# Editing an antibody against a polyhydroxyalkanoic acid system protein

The target is a polyhydroxyalkanoic acid system protein from a Chloroflexota bacterium.

Target sequence: MLPKGNMQITRQHNRNKQQAKVWVDEKLVEMLAQFGDSVSDASHRWQGDTLEFAFRAGGLVSFRGTLAVSDSELRLELPFPFLAKGFEPRAADEVNKWLDENL

Starting antibody Fv, numbered sequentially along each chain: VH: QVQLQQSGAELSKPGASVKMSCKASGYTFTSYFLHWIKQRPGQGLEWIGYIAPLFGGAEYNQNFKDKATLTADKSSSTAYMELSSLTSEDSAVYYCARLTIKRSYWGQGTTLTVSS VL: DIQLTQSPSSLAVSAGDNVTMSCKSSQSLDDDDDEKTDLAWYQQKPGQSPKLLIYWASNRASGVPDRFTGSGSGTDFTLTISRVQVEDLAIYYCHQANYEITFGGGTKLEIK

In silico complex, binder last:
Amino acid sequence: MLPKGNMQITRQHNRNKQQAKVWVDEKLVEMLAQFGDSVSDASHRWQGDTLEFAFRAGGLVSFRGTLAVSDSELRLELPFPFLAKGFEPRAADEVNKWLDENL
Amino acid sequence: QVQLQQSGAELSKPGASVKMSCKASGYTFTSYFLHWIKQRPGQGLEWIGYIAPLFGGAEYNQNFKDKATLTADKSSSTAYMELSSLTSEDSAVYYCARLTIKRSYWGQGTTLTVSS
Amino acid sequence: DIQLTQSPSSLAVSAGDNVTMSCKSSQSLDDDDDEKTDLAWYQQKPGQSPKLLIYWASNRASGVPDRFTGSGSGTDFTLTISRVQVEDLAIYYCHQANYEITFGGGTKLEIK
């Protein structure tokens, strides 16, 4: 059996939906500039109000996730592959901390 | 060119601990995980785990969670593995490796001999 | 854990022969999202570290001669070496990283 963690984070935001999507696009650019050397095969696309994204960490470990944007909240879903399952709680804490500081 | 230079052979007694190193060069150390692989004499390859140098965290094969501790020092671009409570079953060659989908780079291996 | 079972455990052939070896996975290695099968083959010559030969089941890594051919999907995979040469003496391992990284038990190839 291949159990897989699914990090789910829902946060409220102080923007309307369109402003939130712009904010997401801006933060993606900033994050790629800061961490781009540490990930590979990064891609994303908007599917309506949901951002679908993928990247490879450490040269081998694939992630695929979504960020749904509404008028009031961001809803992040990131399934953690088994090779990174132990990092899920720490990653959730760091994402929440970052959102506390930037959202 | 990517190079992984491992520390020299170790001779240890049962019950002791040993710490071996893997110095990386030729690439950005924090951009890739470093994996550790065990190979007992005449036997196959067994994945131990990896260290994620950017975050300082590691993931382990369940069989090695109580045996191996993986760390990294970003300032020296060096990964470490400590093996504890050594037994004769720990006698093996240990490799560090940078594994990607299309390429792999392996250290030369560190031979550990545990003898009573 | 995904188990990889290789067969045969060893074989001996003459230079010039064609060789086929098998790797069977306890679970499918197919990726639903991009149809890539995350199965690799490694070669380990005596006294050396392993070397990547094949990635995504059938793609040769840089510098690997085209006499090495990988094939298969799902749970059944094959490495074929055509016109085997003396320097192909090695143990061949299959490898997956869809789940906890595992290697097969290896197939030892000897040249008579």

All structures and binding changes described here are computed predictions, not laboratory measurements.

## Trial 1

The edits are heavy I101V in CDR-H3 and light D31N and D33I in CDR-L1. In the starting design, our first baseline, heavy I101 rests against target R56 and L60, light D31 has no steady partner, and light D33 forms a salt bridge with target R64.

The variant is predicted to bind better and becomes the baseline. The antibody shifts, and heavy V101 gains a backbone hydrogen bond to target G59. Light N31 meets target R64, while light I33 spreads across target S43, H44, E52, F53, A54 and R64. Light D38 now pairs with target R56. The broader contact may outweigh the lost salt bridge, though no edit can be credited alone.

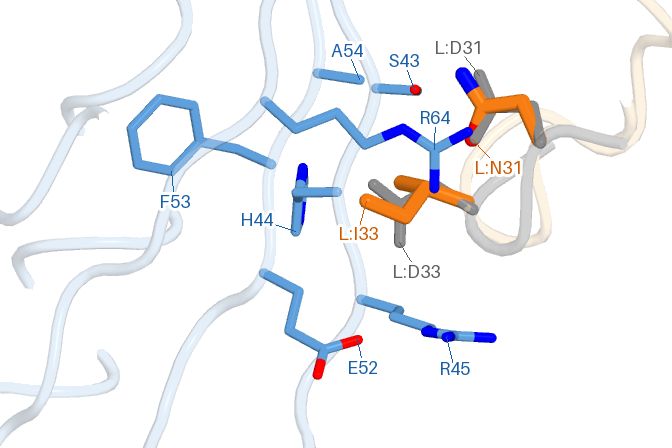
Light D33I and D31N near target S43, H44, A54 and R64, with the old binder laid onto the new pose, old side chains gray, new ones orange and target residues blue. Dashes in these pictures mark polar contacts in a single prediction; only those that persist from model to model count as bonds in the text.

## Trial 2

Light D38M removes the CDR-L1 salt bridge to target R56, while light Y99E and E100S alter CDR-L3. Light Y99 lies against target F63, P79 and P81 and hydrogen-bonds to the backbone of S62 and R64. Light E100 touches target F82.

Predicted binding is about the same, so the baseline stays. All three new residues only graze the target, but the pose shifts, restoring hydrogen bonds from heavy S31 and Y50 to the target backbone. Heavy-chain gains may offset light-chain losses.

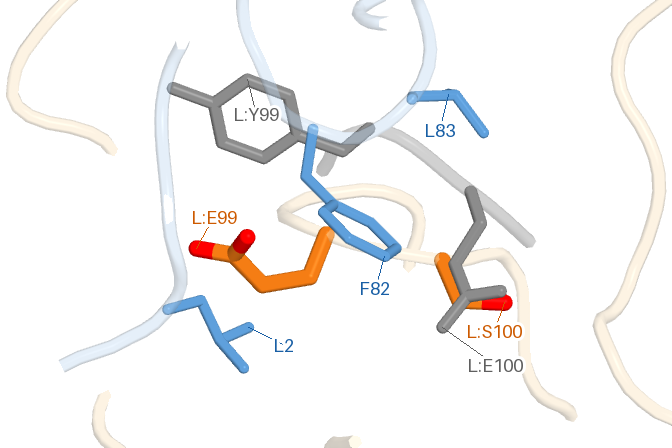
Light Y99E and E100S near target L2, F82 and L83, with the old binder laid onto the new pose.

## Trial 3

Heavy T100A shortens a CDR-H3 residue touching target G59. Light I33L and D38Y change the broad CDR-L1 contact and the salt bridge to target R56. Light A97F enlarges a CDR-L3 residue that meets target L60 and S62.

The variant scores level with the baseline and is set aside. Heavy A100 and light F97 still reach target G59 and L60, respectively, but light L33 keeps only target R64. In the shifted pose, light Y38 hydrogen-bonds to target R56 and light D34 takes over the salt bridge, which may compensate.

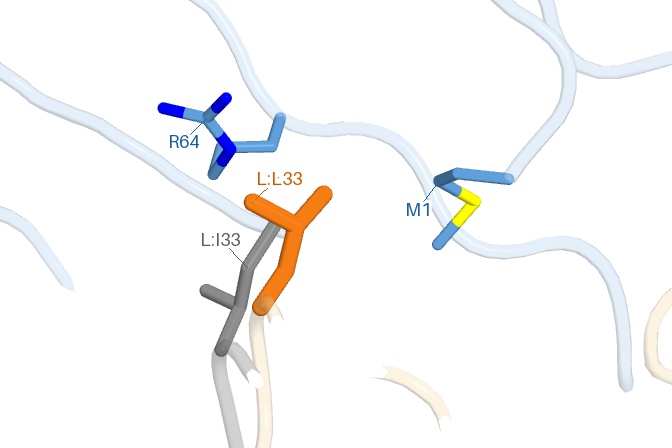
Light I33L near target M1 and R64, with the old binder laid onto the new pose.

## Trial 4

This trial combines heavy F33S, F55Y and L99V with light Y99W. Heavy F33 in CDR-H1 covers target A57, G58 and V61, and heavy F55 in CDR-H2 meets target F87, R90 and E94. Heavy L99 in CDR-H3 touches target L60, and light Y99 lies by target F63 and P81.

The variant is expected to be a much weaker binder and is dropped. It cannot be placed reliably, so contacts offer no explanation. One suspect is heavy S33, as serine cannot cover the surface that a ring does.

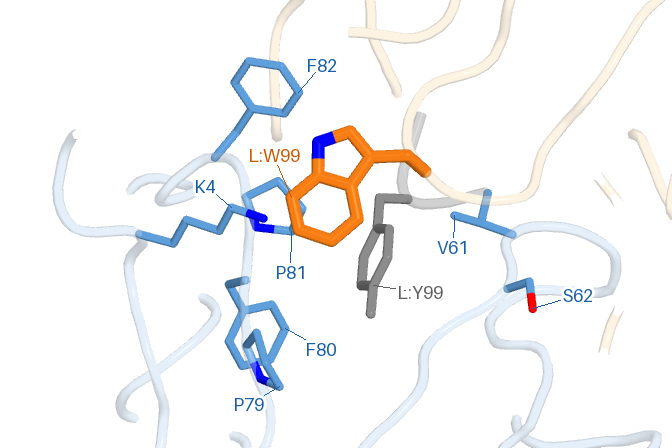
Light Y99W near target V61, S62, P79 and P81, with the variant laid onto the earlier pose.

## Trial 5

Heavy S31F enlarges a CDR-H1 residue at the fringe of target D37 and S38. Heavy Y50H in CDR-H2 and light I101V in CDR-L3 shrink residues touching target V61 and L60, respectively.

The edits are predicted to impair binding and are not kept. Heavy F31 settles against target D37 and S38, but heavy H50 and light V101 hardly reach their partners. A gain at the polar rim apparently cannot repay losses on the hydrophobic patch.

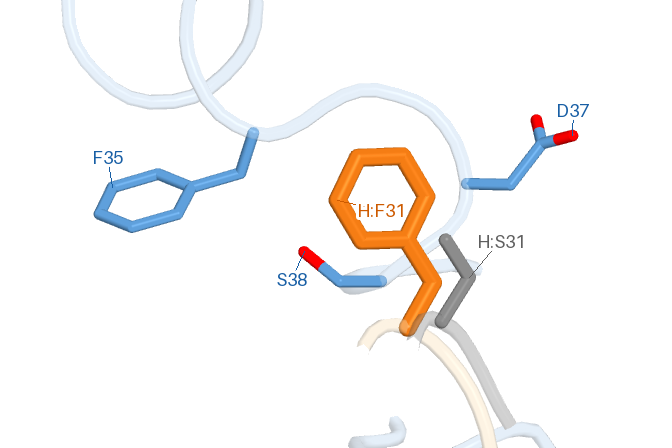
Heavy S31F beside target F35, D37 and S38.

## Trial 6

Heavy Y50K replaces the ring touching target V61. Heavy G56L in CDR-H2 and light D34G in CDR-L1 change residues that merely brush target R90 and S43, respectively.

This combination scores far below the baseline and is discarded. With no dependable pose, the cause is uncertain. Lysine would bring a charge to a hydrophobic surface, and exchanging glycines could reshape both loops.

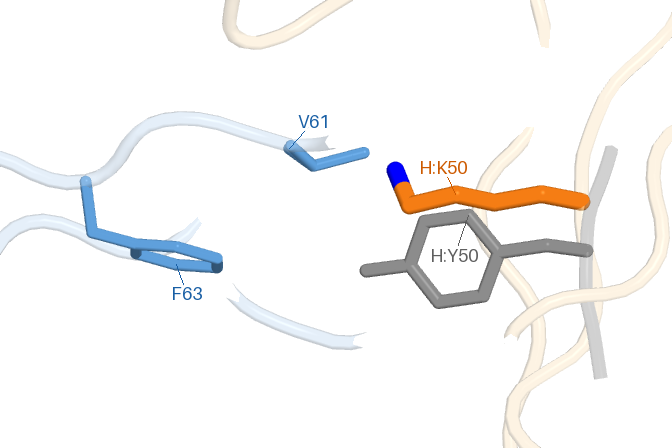
Heavy Y50K near target V61 and F63.

## Trial 7

Heavy F33Q and Y50F alter the two rings beside target V61. Light N31K changes a residue touching target R64.

The variant is predicted to bind much worse, leaving the baseline in place. Heavy Q33 hydrogen-bonds to the backbone of target A57 and G58 but loses V61, while heavy F50 contacts target V61, L83 and F87. Light K31 sits close to target R56. Repulsion between those positive charges and the loss of the heavy F33 ring are both plausible causes.

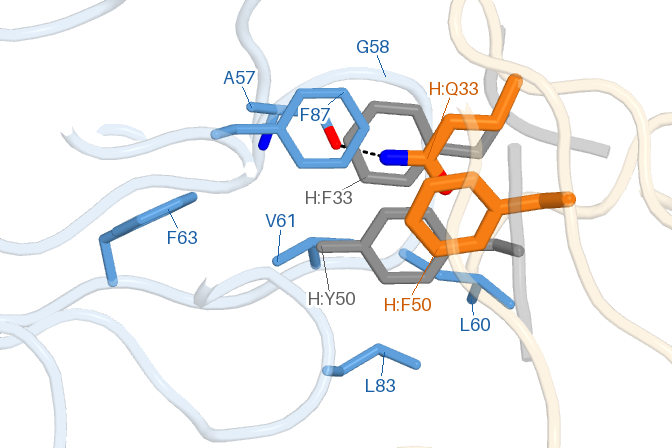
Heavy F33Q and Y50F among target A57, G58, V61, L83 and F87.

## Trial 8

Heavy F33Y adds a hydroxyl to the ring over target A57, G58 and V61. Heavy G56T adds a side chain near target R90, and light Y99A removes the ring against target F63, P79 and P81.

The result is expected to be a weaker binder and is not carried forward. Heavy Y33 preserves the old contacts, but light A99 keeps only its backbone bond to target S62. Heavy T56 finds no steady partner, and neighboring heavy F55 loses its hydrogen bond to target R90. These uncompensated losses may explain the decline.

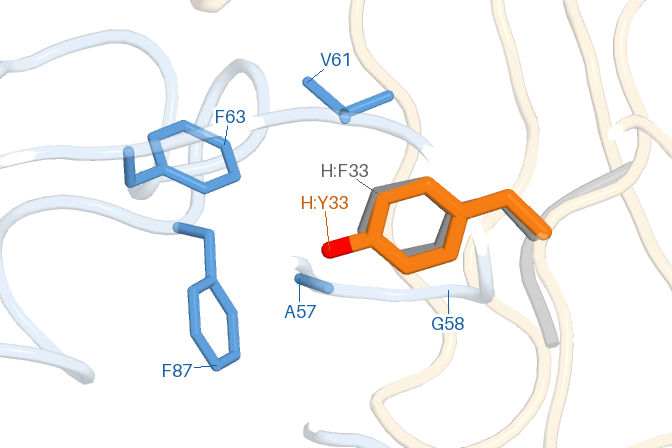
Heavy F33Y beside target A57, G58 and V61.

## Trial 9

Heavy S31Y and, in CDR-H2, heavy L54V alter residues that skim target S38. Heavy L99W and light E100W enlarge residues touching target L60 and F82, respectively.

Predicted binding is essentially unchanged, and the baseline stands. Heavy Y31 contacts target D37 and S38, heavy V54 has no steady contact, heavy W99 keeps target L60, and light W100 adds target L83. However, the pose shifts and light I33 leaves target S43 and H44. The extra bulk seems to trade one contact for another.

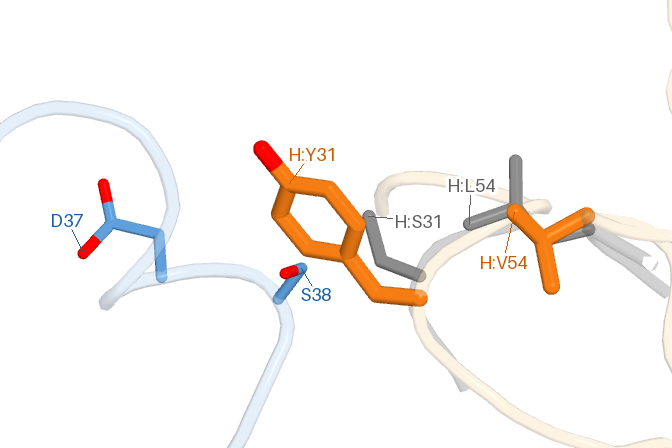
Heavy S31Y and L54V near target D37 and S38.

## Trial 10

The edits are heavy G57L and L99I with light Y99K and E100N. Heavy G57 in CDR-H2 skirts target F87 and R90, and heavy L99 touches target L60. The light pair contacts target S62 to R64, P79, P81 and F82.

The variant scores below the baseline and is dropped. Heavy L57 reaches target F87 and heavy I99 keeps target L60, but both new light residues make only glancing contact. Light A97 and heavy F55 also lose hydrogen bonds. Trial 2 tolerates similar CDR-L3 losses, perhaps because its shifted pose compensates better.

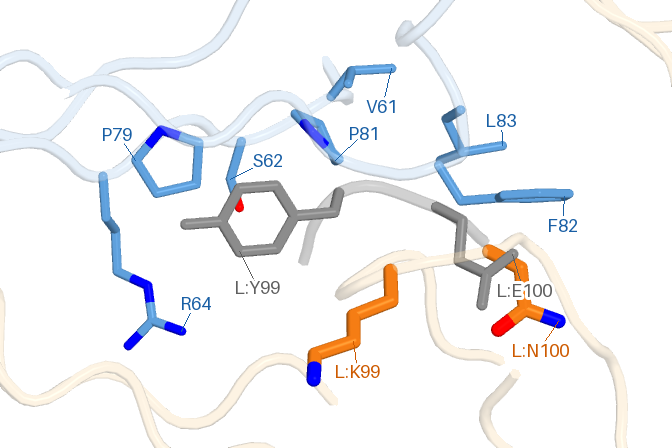
Light Y99K and E100N near target P81, F82 and L83.

## Trial 11

Heavy Y32N and F33L replace both CDR-H1 rings over the target stretch from A57 to V61. Light I33T makes the broad CDR-L1 contact smaller and more polar.

These edits are predicted to impair binding severely and are abandoned. No reliable pose emerges. Leucine may be a poor substitute for a flat ring against target G58, although the other edits could also be responsible.

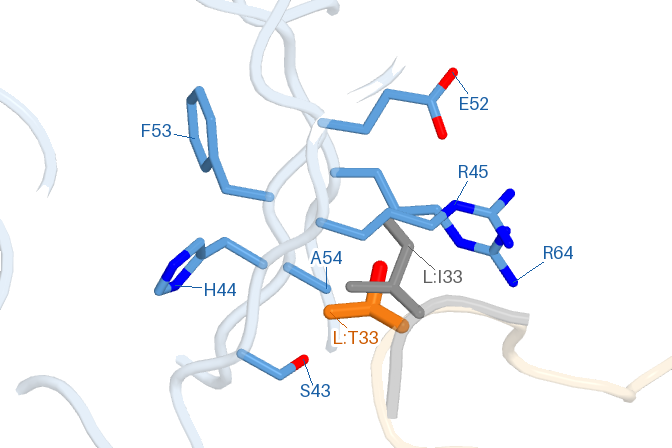
Light I33T near target S43, H44, A54 and R64, with the variant laid onto the earlier pose.

## Trial 12

Heavy T100Y enlarges the residue against target G59, and light D32E lengthens a CDR-L1 salt-bridge partner of target R45. Light I33P and A97P replace residues meeting target R64 and S62, respectively.

The variant is expected to be a far weaker binder, so the baseline remains. Its placement is too uncertain to read contacts from. Proline restricts the backbone and lacks an amide hydrogen, so either light loop could be distorted.

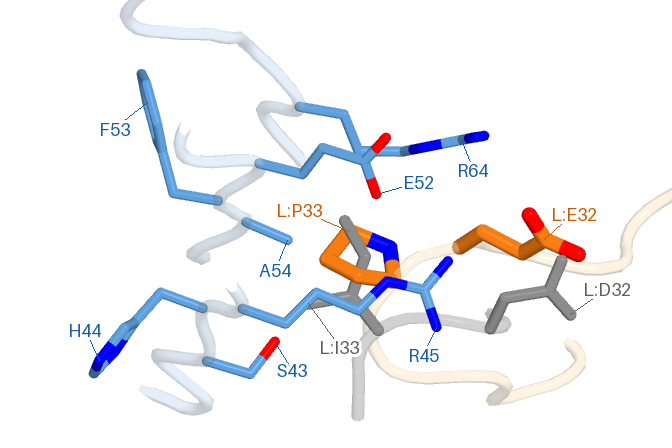
Light I33P and D32E near target H44, R45 and R64.

## Trial 13

Heavy F33I replaces the ring over target G58, and heavy A52T enlarges a CDR-H2 contact with target F87. Light N31Y and Y99F change two residues that meet target R64.

The design scores far below the baseline and is set aside. Again the complex has no trustworthy pose. Every variant lacking an aromatic at heavy 33 suffers a large predicted loss, which implicates that ring without isolating it.

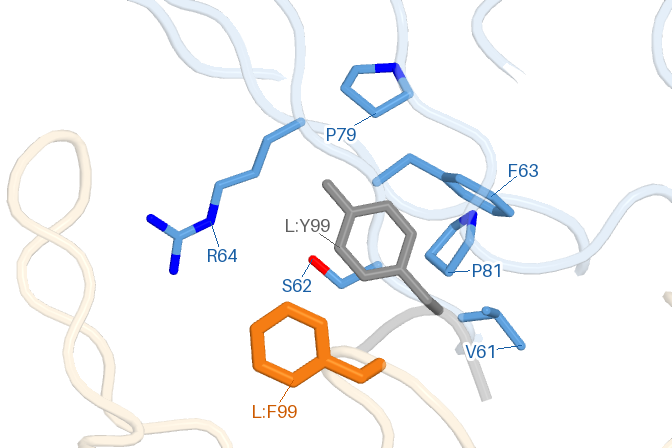
Light Y99F near target S62, F63, R64 and P81, with the variant laid onto the earlier pose.

## Trial 14

Heavy L54I changes a marginal contact with target S38. Heavy T100F and light D38F put rings in place of the partners of target G59 and R56, respectively.

The variant is predicted to bind far worse and is not kept. Heavy I54 has no steady partner, and light F38 trades the salt bridge for contact with target R56 and L60. Heavy F100 touches target G59, but heavy Y32 and V101 both lose their hold on that glycine. Crowding is a reasonable inference, since alanine at heavy 100 appears tolerated while both aromatics accompany large losses.

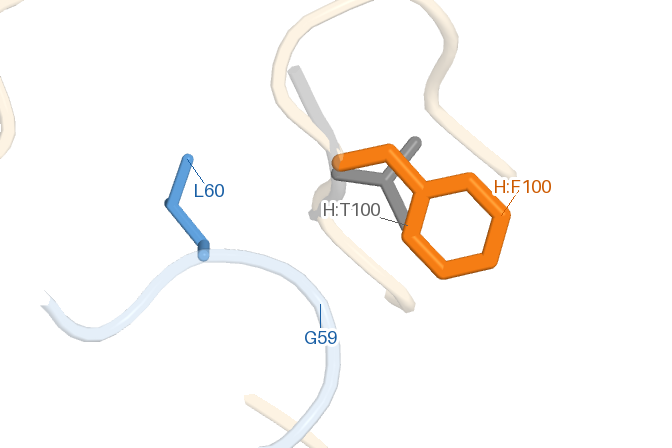
Heavy T100F beside target G59 and L60.

## Trial 15

Heavy Y32K replaces a ring on target G58 and G59, and heavy F55I replaces one on target F87, R90 and E94. Heavy L99I alters a contact with target L60, and light D38M removes the salt bridge to target R56.

The edits are predicted to improve binding, and this variant becomes the baseline. Heavy K32 still covers both glycines, and heavy I55 keeps target F87 and the hydrogen bond to R90. Heavy I99 recedes, but in the shifted pose light M38 and heavy V101 meet target L60. Light D34 pairs with target R56, and heavy Y50 regains target L83.

Better burial of hydrophobic surface may explain the gain. Light D38M and heavy L99I also appear in variants with no predicted improvement, so the combination probably matters.

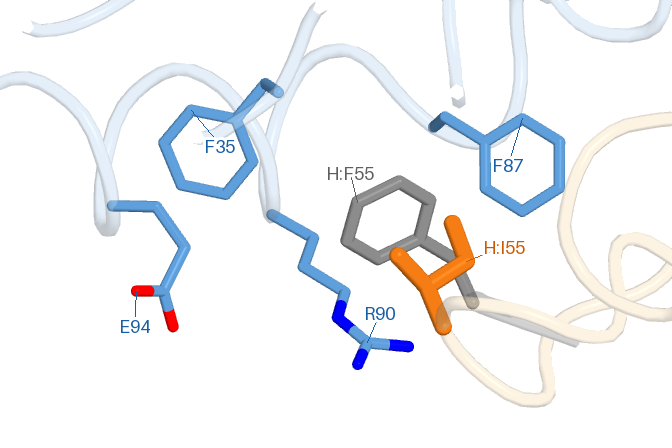
Heavy F55I near target F35, F87, R90 and E94.

## What this target wants from a binder

The best design carries the edits of trials 1 and 15: heavy Y32K, F55I, L99I and I101V, and light D31N, D33I and D38M. It is expected to be a stronger binder than the starting antibody, with moderate confidence in its modelled interface.

Final sequence: VH: QVQLQQSGAELSKPGASVKMSCKASGYTFTSKFLHWIKQRPGQGLEWIGYIAPLIGGAEYNQNFKDKATLTADKSSSTAYMELSSLTSEDSAVYYCARITVKRSYWGQGTTLTVSS VL: DIQLTQSPSSLAVSAGDNVTMSCKSSQSLDNDIDEKTMLAWYQQKPGQSPKLLIYWASNRASGVPDRFTGSGSGTDFTLTISRVQVEDLAIYYCHQANYEITFGGGTKLEIK

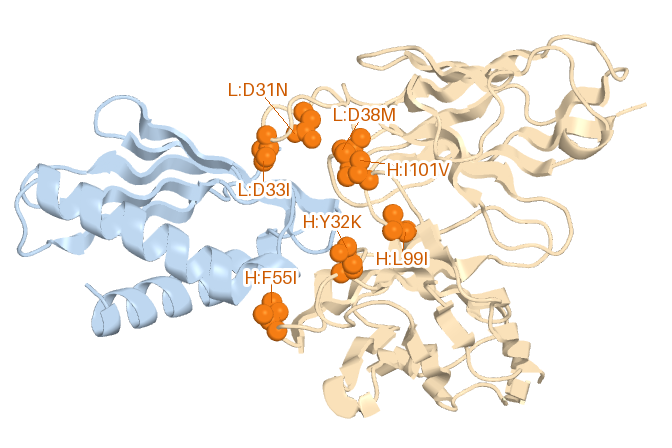
The final complex, with the target pale blue, the binder pale orange and side chains that differ from the start as orange spheres.

The predictions favor a binder that covers target A57 to V61 and F82 to F87. On the first stretch, they favor phenylalanine at heavy 33, a small residue at heavy 100 and valine at heavy 101, with backbone hydrogen bonds to target G58 and G59. Light M38 and A97 add nonpolar cover for target L60.

On the second stretch, they favor tyrosine at heavy 50, which both contacts target L83 and hydrogen-bonds to its backbone. Heavy W47 and I55 and light Y99 and I101 supply further hydrophobic contact, while heavy E59 bonds to the backbone of target G86 and F87. Nearby, light I33 lies against target F63 and P81, and an acidic residue, light D34, suits target R56.

The predictions discourage removing the ring at heavy 33, replacing heavy Y50, adding bulk at heavy 100, placing lysine near target R56 and putting prolines in the contacting light loops. Because every trial combines edits, each of these preferences remains an inference.